Scientist: A tyrosine stands out on one of this target's helices, offering both a ring to lean on and a hydroxyl for hydrogen bonding. The target is a regulatory LuxR family protein from Gammaproteobacteria, possibly a single domain of it, and the binder is an 85-residue minibinder.

Target: MKSFQPQTNGSPFDLLSEREIQIALMIASCEKVQSISDKLCLSPKTVNTYRYRIFEKLSISSDVELALLAVRHGMVDATT

Starting binder: NKKKKKKKKIKVTKKMFKDLKDMLKDAKKQIKKAKKAGDKKQLRMLKDMYDDELEFMERIAKKNPNSKKIKKLLKEAKKVFKLLD

Colleague: That tyrosine is the target's Y52. The structures and binding effects here are all model predictions, so experiments could tell a different story.

Scientist: How does the binder substitution D22->G rate for affinity?

Colleague: Positive, by prediction, so it carries forward. Binder D22 lies against target K45 and forms a salt bridge with it, whereas glycine only grazes it. Binder D19 also loses its bridge to K45, but settles against target N48, and binder K18 no longer sits near K45's like charge. That relief may offset the lost bridges.

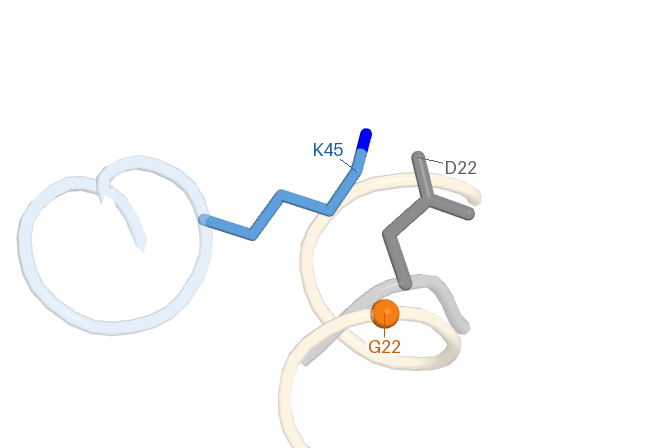
D22->G beside target K45, with the old side chain gray, the new one orange and target residues blue. Dashes in these pictures mark polar contacts in a single prediction; the discussion ignores those that don't recur across predictions.

Scientist: What happens to binding with I10->K, K15->F and M49->F together?

Colleague: It likely drops sharply, so the running best stands. Beforehand, binder I10 rests on target E56, M49 rests on target L42, and K15 brushes target N48 and Y52. The variant has no reliable pose, and this step cannot separate the three substitutions.

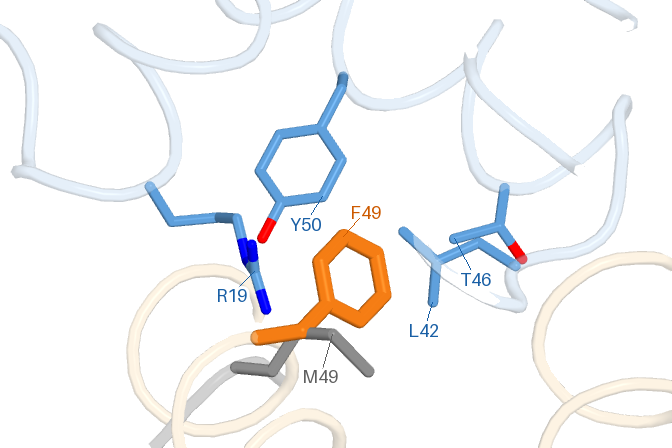
M49->F with target R19, L42, T46 and Y50.

Scientist: What affinity change is expected for E53->T?

Colleague: An increase, and it is kept. The binder's glutamate hydrogen-bonds to target T49 and forms a salt bridge with target R53; threonine simply hydrogen-bonds to R53. Meanwhile binder I10 reaches target F55, D19 regains its bridge to target K45, and R59 leans on target E56. The shorter side chain may let the surrounding interface seat better.

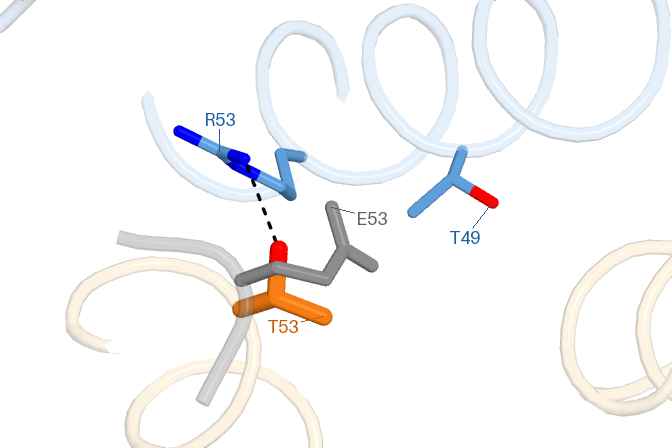
E53->T with target T49 and R53.

Scientist: Any binding benefit from K3->A, M49->T and N64->Q?

Colleague: Yes, a predicted benefit, and all three stay. Binder positions 3 and 64 make no lasting target contact, before or after. At 49, methionine's packing on target Y50 and backbone hydrogen bond to target R53 give way to a backbone bond to Y50. Binder D52 escapes the like charge of target E20, though I10 loses target F55. The credit belongs to the set.

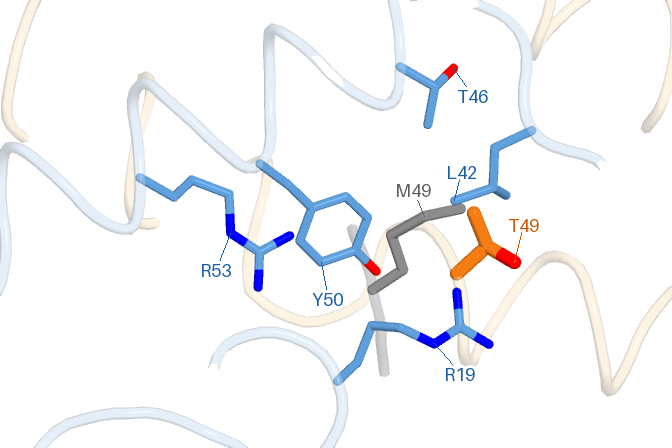
M49->T with target R19, L42, T46, Y50 and R53.

Scientist: Do K8->Q, D19->T and Y50->A undermine what the running best does well?

Colleague: Yes, severely in the prediction, and they are discarded. In the running best, binder K8 touches target S59, and binder Y50 packs and hydrogen-bonds with target T46. Binder D19 nestles among target K45, N48 and Y52, bridging to the lysine and hydrogen-bonding to the other two. No dependable pose emerges for the variant. Disturbing that polar network is a plausible cause, but any of the substitutions could contribute.

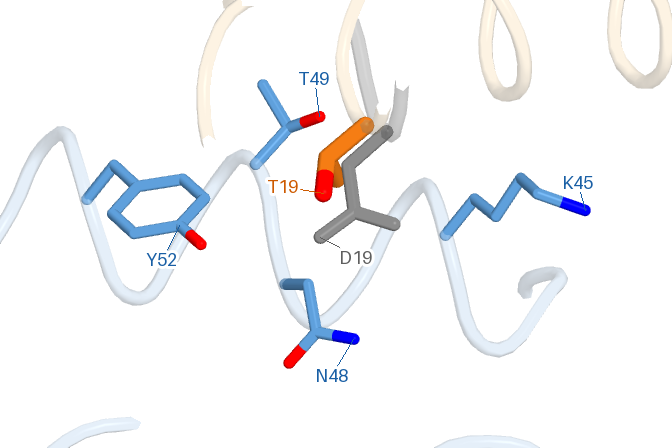
D19->T with target K45, N48, T49 and Y52.

Scientist: Do I10->M, D52->E and K62->E render the binder less effective?

Colleague: No, it is predicted to be more effective, and this becomes the running best. Binder I10 contacts only target E56, while the longer, flexible methionine spreads over Y52, F55 and E56. Binder D52 hardly reaches target R53, while glutamate forms salt bridges with R53 and K57, despite approaching target E20. Position 62 stays clear of the target. Extra reach at 10 and 52 could both help.

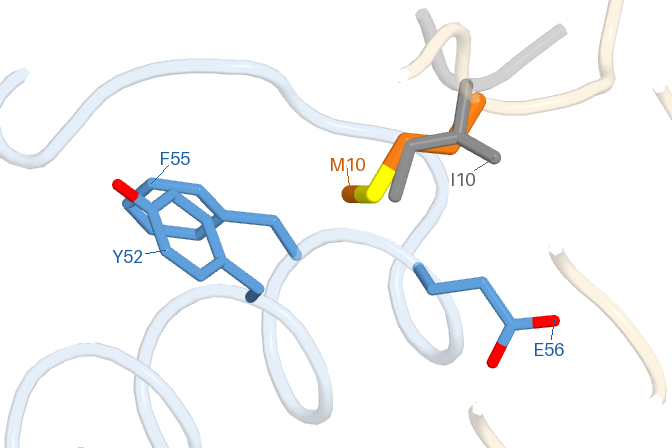
I10->M with target Y52, F55 and E56.

Scientist: Is M23->D positive, negative or null for affinity?

Colleague: Strongly negative, most likely, so methionine stays. Binder M23 lies across target K45, T46 and T49. Aspartate still touches both threonines and even hydrogen-bonds to them, but loses K45. The backbone bonds from binder T49 to target Y50 and binder D51 to target R53 also vanish. Partly burying a charge probably costs more than the new hydrogen bonds repay.

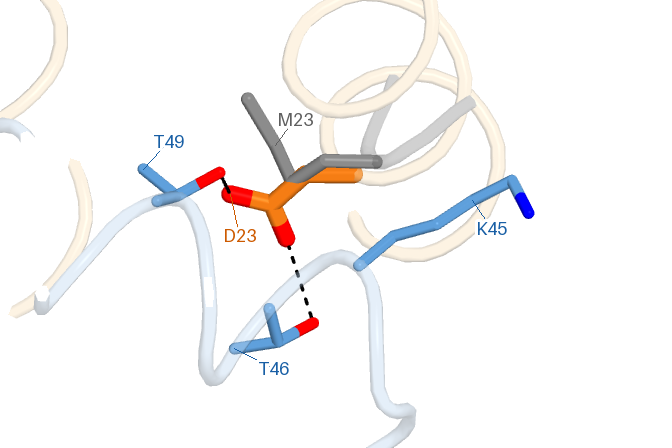
M23->D with target K45, T46 and T49.

Scientist: Where does binding go with E52->D?

Colleague: Down, in the model, so glutamate remains. This undoes one earlier substitution on its own. The binder's aspartate keeps the bridge to target R53 and the unfavorable proximity to target E20, but loses target K57. Glutamate's extra methylene seems to be what lets it reach both positive charges.

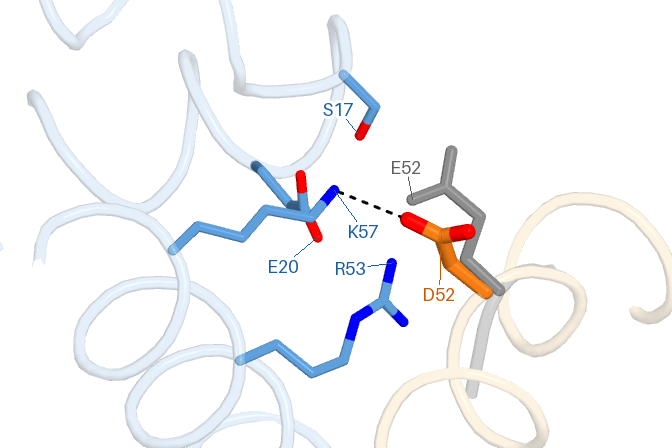
E52->D with target S17, E20, R53 and K57.

Scientist: And the expected change for E52->F?

Colleague: A large predicted decrease, and it is not kept. The ring settles against target T49, Y50 and R53 and removes the repulsion with E20, but gives up the salt bridges. Glutamate outdoing aspartate, and phenylalanine faring much worse, suggests this binder position needs negative charge as well as reach.

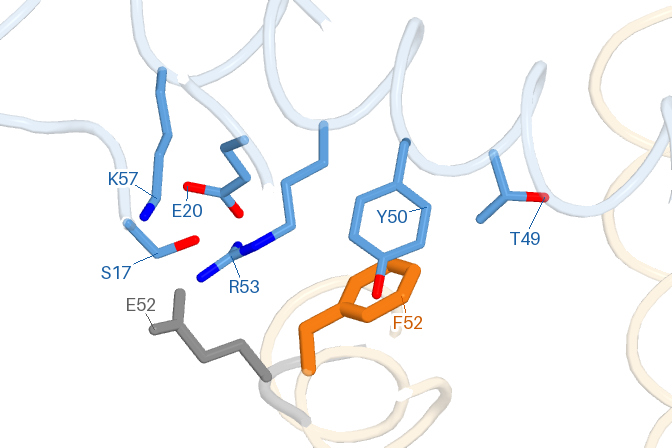
E52->F with target S17, E20, T49, Y50, R53 and K57.

Scientist: Does K11->I bring any benefit?

Colleague: No predicted benefit or harm to speak of, so the running best is unchanged. Neither side chain at this binder loop position holds a contact with the target, which may be why trading a charge for a hydrophobic group matters so little.

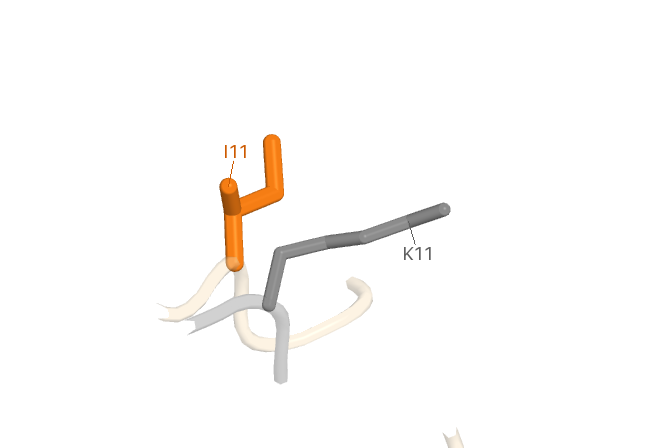
K11->I, with no target residue close enough to draw.

Scientist: Does D26->S undercut the running best?

Colleague: Yes, predicted binding weakens, and aspartate stays. Binder D26, on the first helix, hydrogen-bonds to S43 in a target loop. Serine can hydrogen-bond too, but here it scarcely touches S43, probably because it is too short.

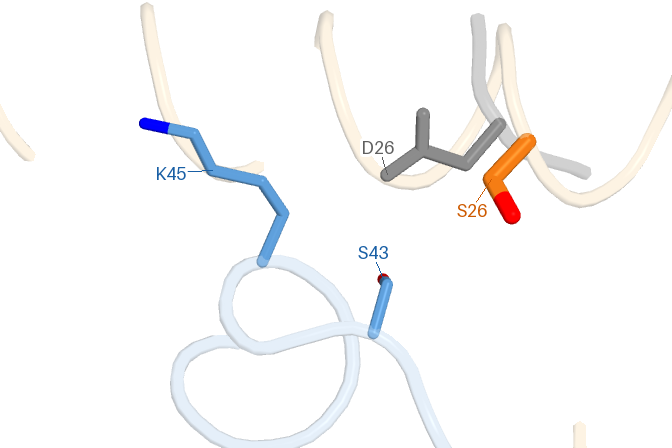
D26->S with target S43 and K45.

Scientist: Is the binder less effective with D51->G?

Colleague: Yes, by prediction, so it is dropped. Binder D51 makes a backbone hydrogen bond to target R53. Glycine loses it, and binder T49 picking up a backbone bond to R53 evidently does not compensate. Glycine has the same backbone bonding groups, so its flexibility may be loosening the loop that presents them.

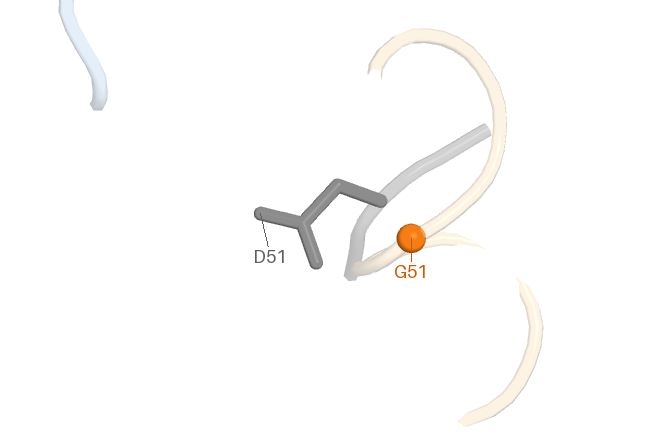
D51->G, with no target residue near enough to show.

Scientist: How would you rate D19->F, L20->V and D26->N?

Colleague: Very negative for predicted affinity, and none is retained. Binder D19 serves target K45, N48 and Y52, L20 rests on target T49, and D26 bonds to target S43. The variant cannot be placed with confidence. Phenylalanine lacks aspartate's polar chemistry, valine shortens the leucine, and asparagine removes a charge, but their effects are entangled.

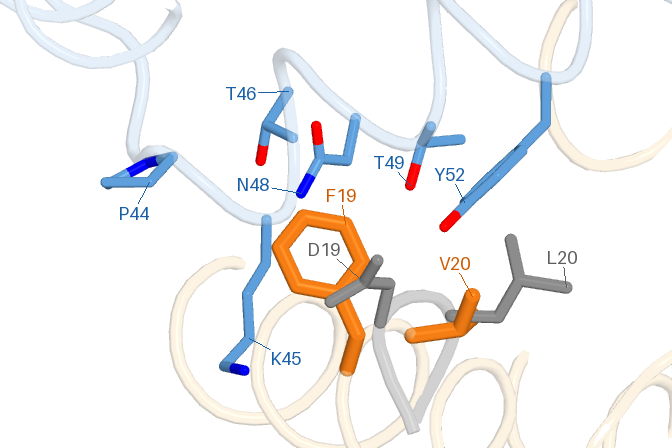
D19->F and L20->V, with the variant laid onto the earlier design's pose, beside target P44, K45, T46, N48, T49 and Y52.

Scientist: What happens to binding with M10->K?

Colleague: It likely falls a long way, so M10 remains. The binder's methionine covers target Y52, F55 and E56, whereas lysine holds no contact, even with that glutamate. The backbone bonds from binder T49 and D51 disappear too, despite some added packing elsewhere. With isoleucine workable here earlier, the aromatic patch appears to prefer a nonpolar partner.

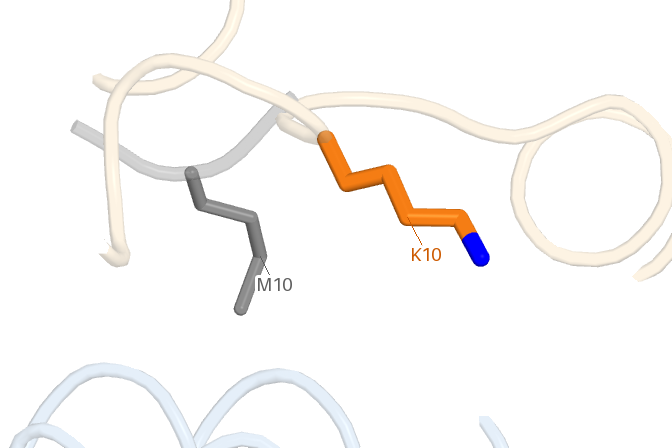
M10->K, with the old binder laid onto the new pose and no target residue close enough to draw.

Scientist: What affinity change do you expect from K4->A, M57->I and I70->M?

Colleague: Essentially none is predicted, and the running best stands. These binder positions, in a loop and the third and fourth helices, have no persistent target contact in either form, which fits the neutral result.

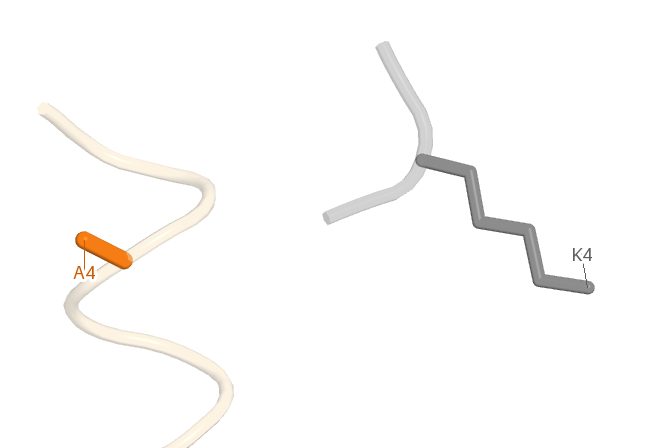
K4->A, with the old binder laid onto the new pose and no target residue within drawing range.

Scientist: Any benefit from K15->F alone?

Colleague: None; it is a large predicted liability and is left out. Binder K15 only skims target N48 and Y52, and phenylalanine only skims Y52. Farther off, binder T49 and D51 lose their backbone bonds, while D26 and T49 gain packing. The ring may shift how the binder sits, but the local contacts do not explain so large a loss.

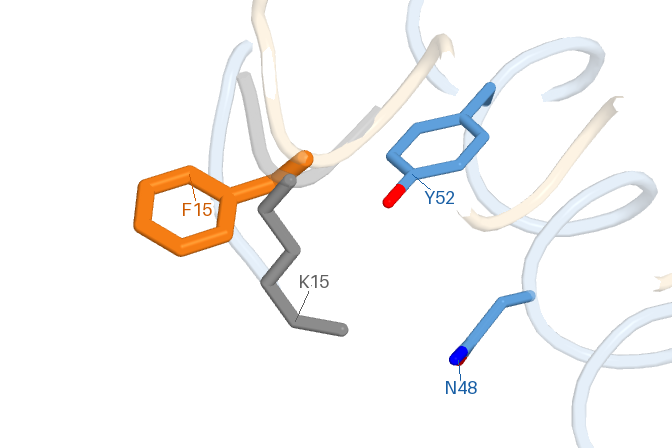
K15->F with target N48 and Y52.

Scientist: Which design comes out best overall?

Colleague: The one carrying K3->A, I10->M, D22->G, M49->T, D52->E, E53->T, K62->E and N64->Q. It is predicted to bind far better than the start, with a confidently modelled interface.

Final binder: NKAKKKKKKMKVTKKMFKDLKGMLKDAKKQIKKAKKAGDKKQLRMLKDTYDETLEFMERIAEKQPNSKKIKKLLKEAKKVFKLLD

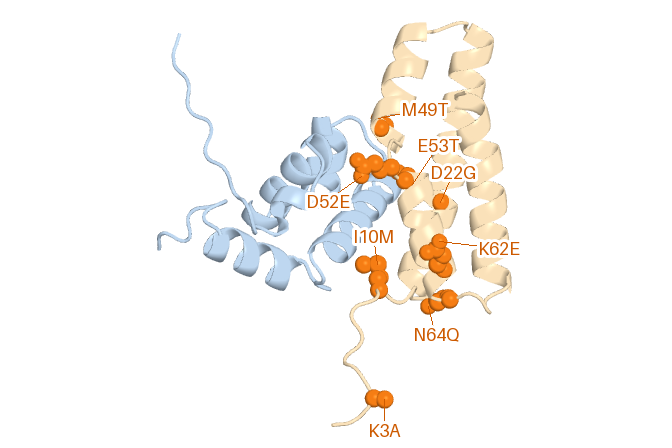
The whole final complex, with the target pale blue, the binder pale orange and side chains that differ from the start as orange spheres.

Scientist: So what does this target want from a binder?

Colleague: The predictions favor nonpolar cover along its helix: binder M10, M16 and F56 around target Y52, M10 also on F55, and binder L20 and M23 over target T49. Around that, they favor well-placed acids: binder D19 for target K45, N48 and Y52, D26 for target S43, and a long glutamate at 52 for target R53 and K57. Binder T53 and the backbone of D51 also hold target R53, binder T49 and Y50 bond to target Y50 and T46 respectively, and binder R59 and K63 pair with target E56.

More salt bridges are not always favored, since glycine at binder position 22 and threonine at 53 each outdo an acid. The predictions argue against lysine at 10, aspartate at 23, phenylalanine at 15 or 52, shorter side chains at 26 or 52, and glycine at 51.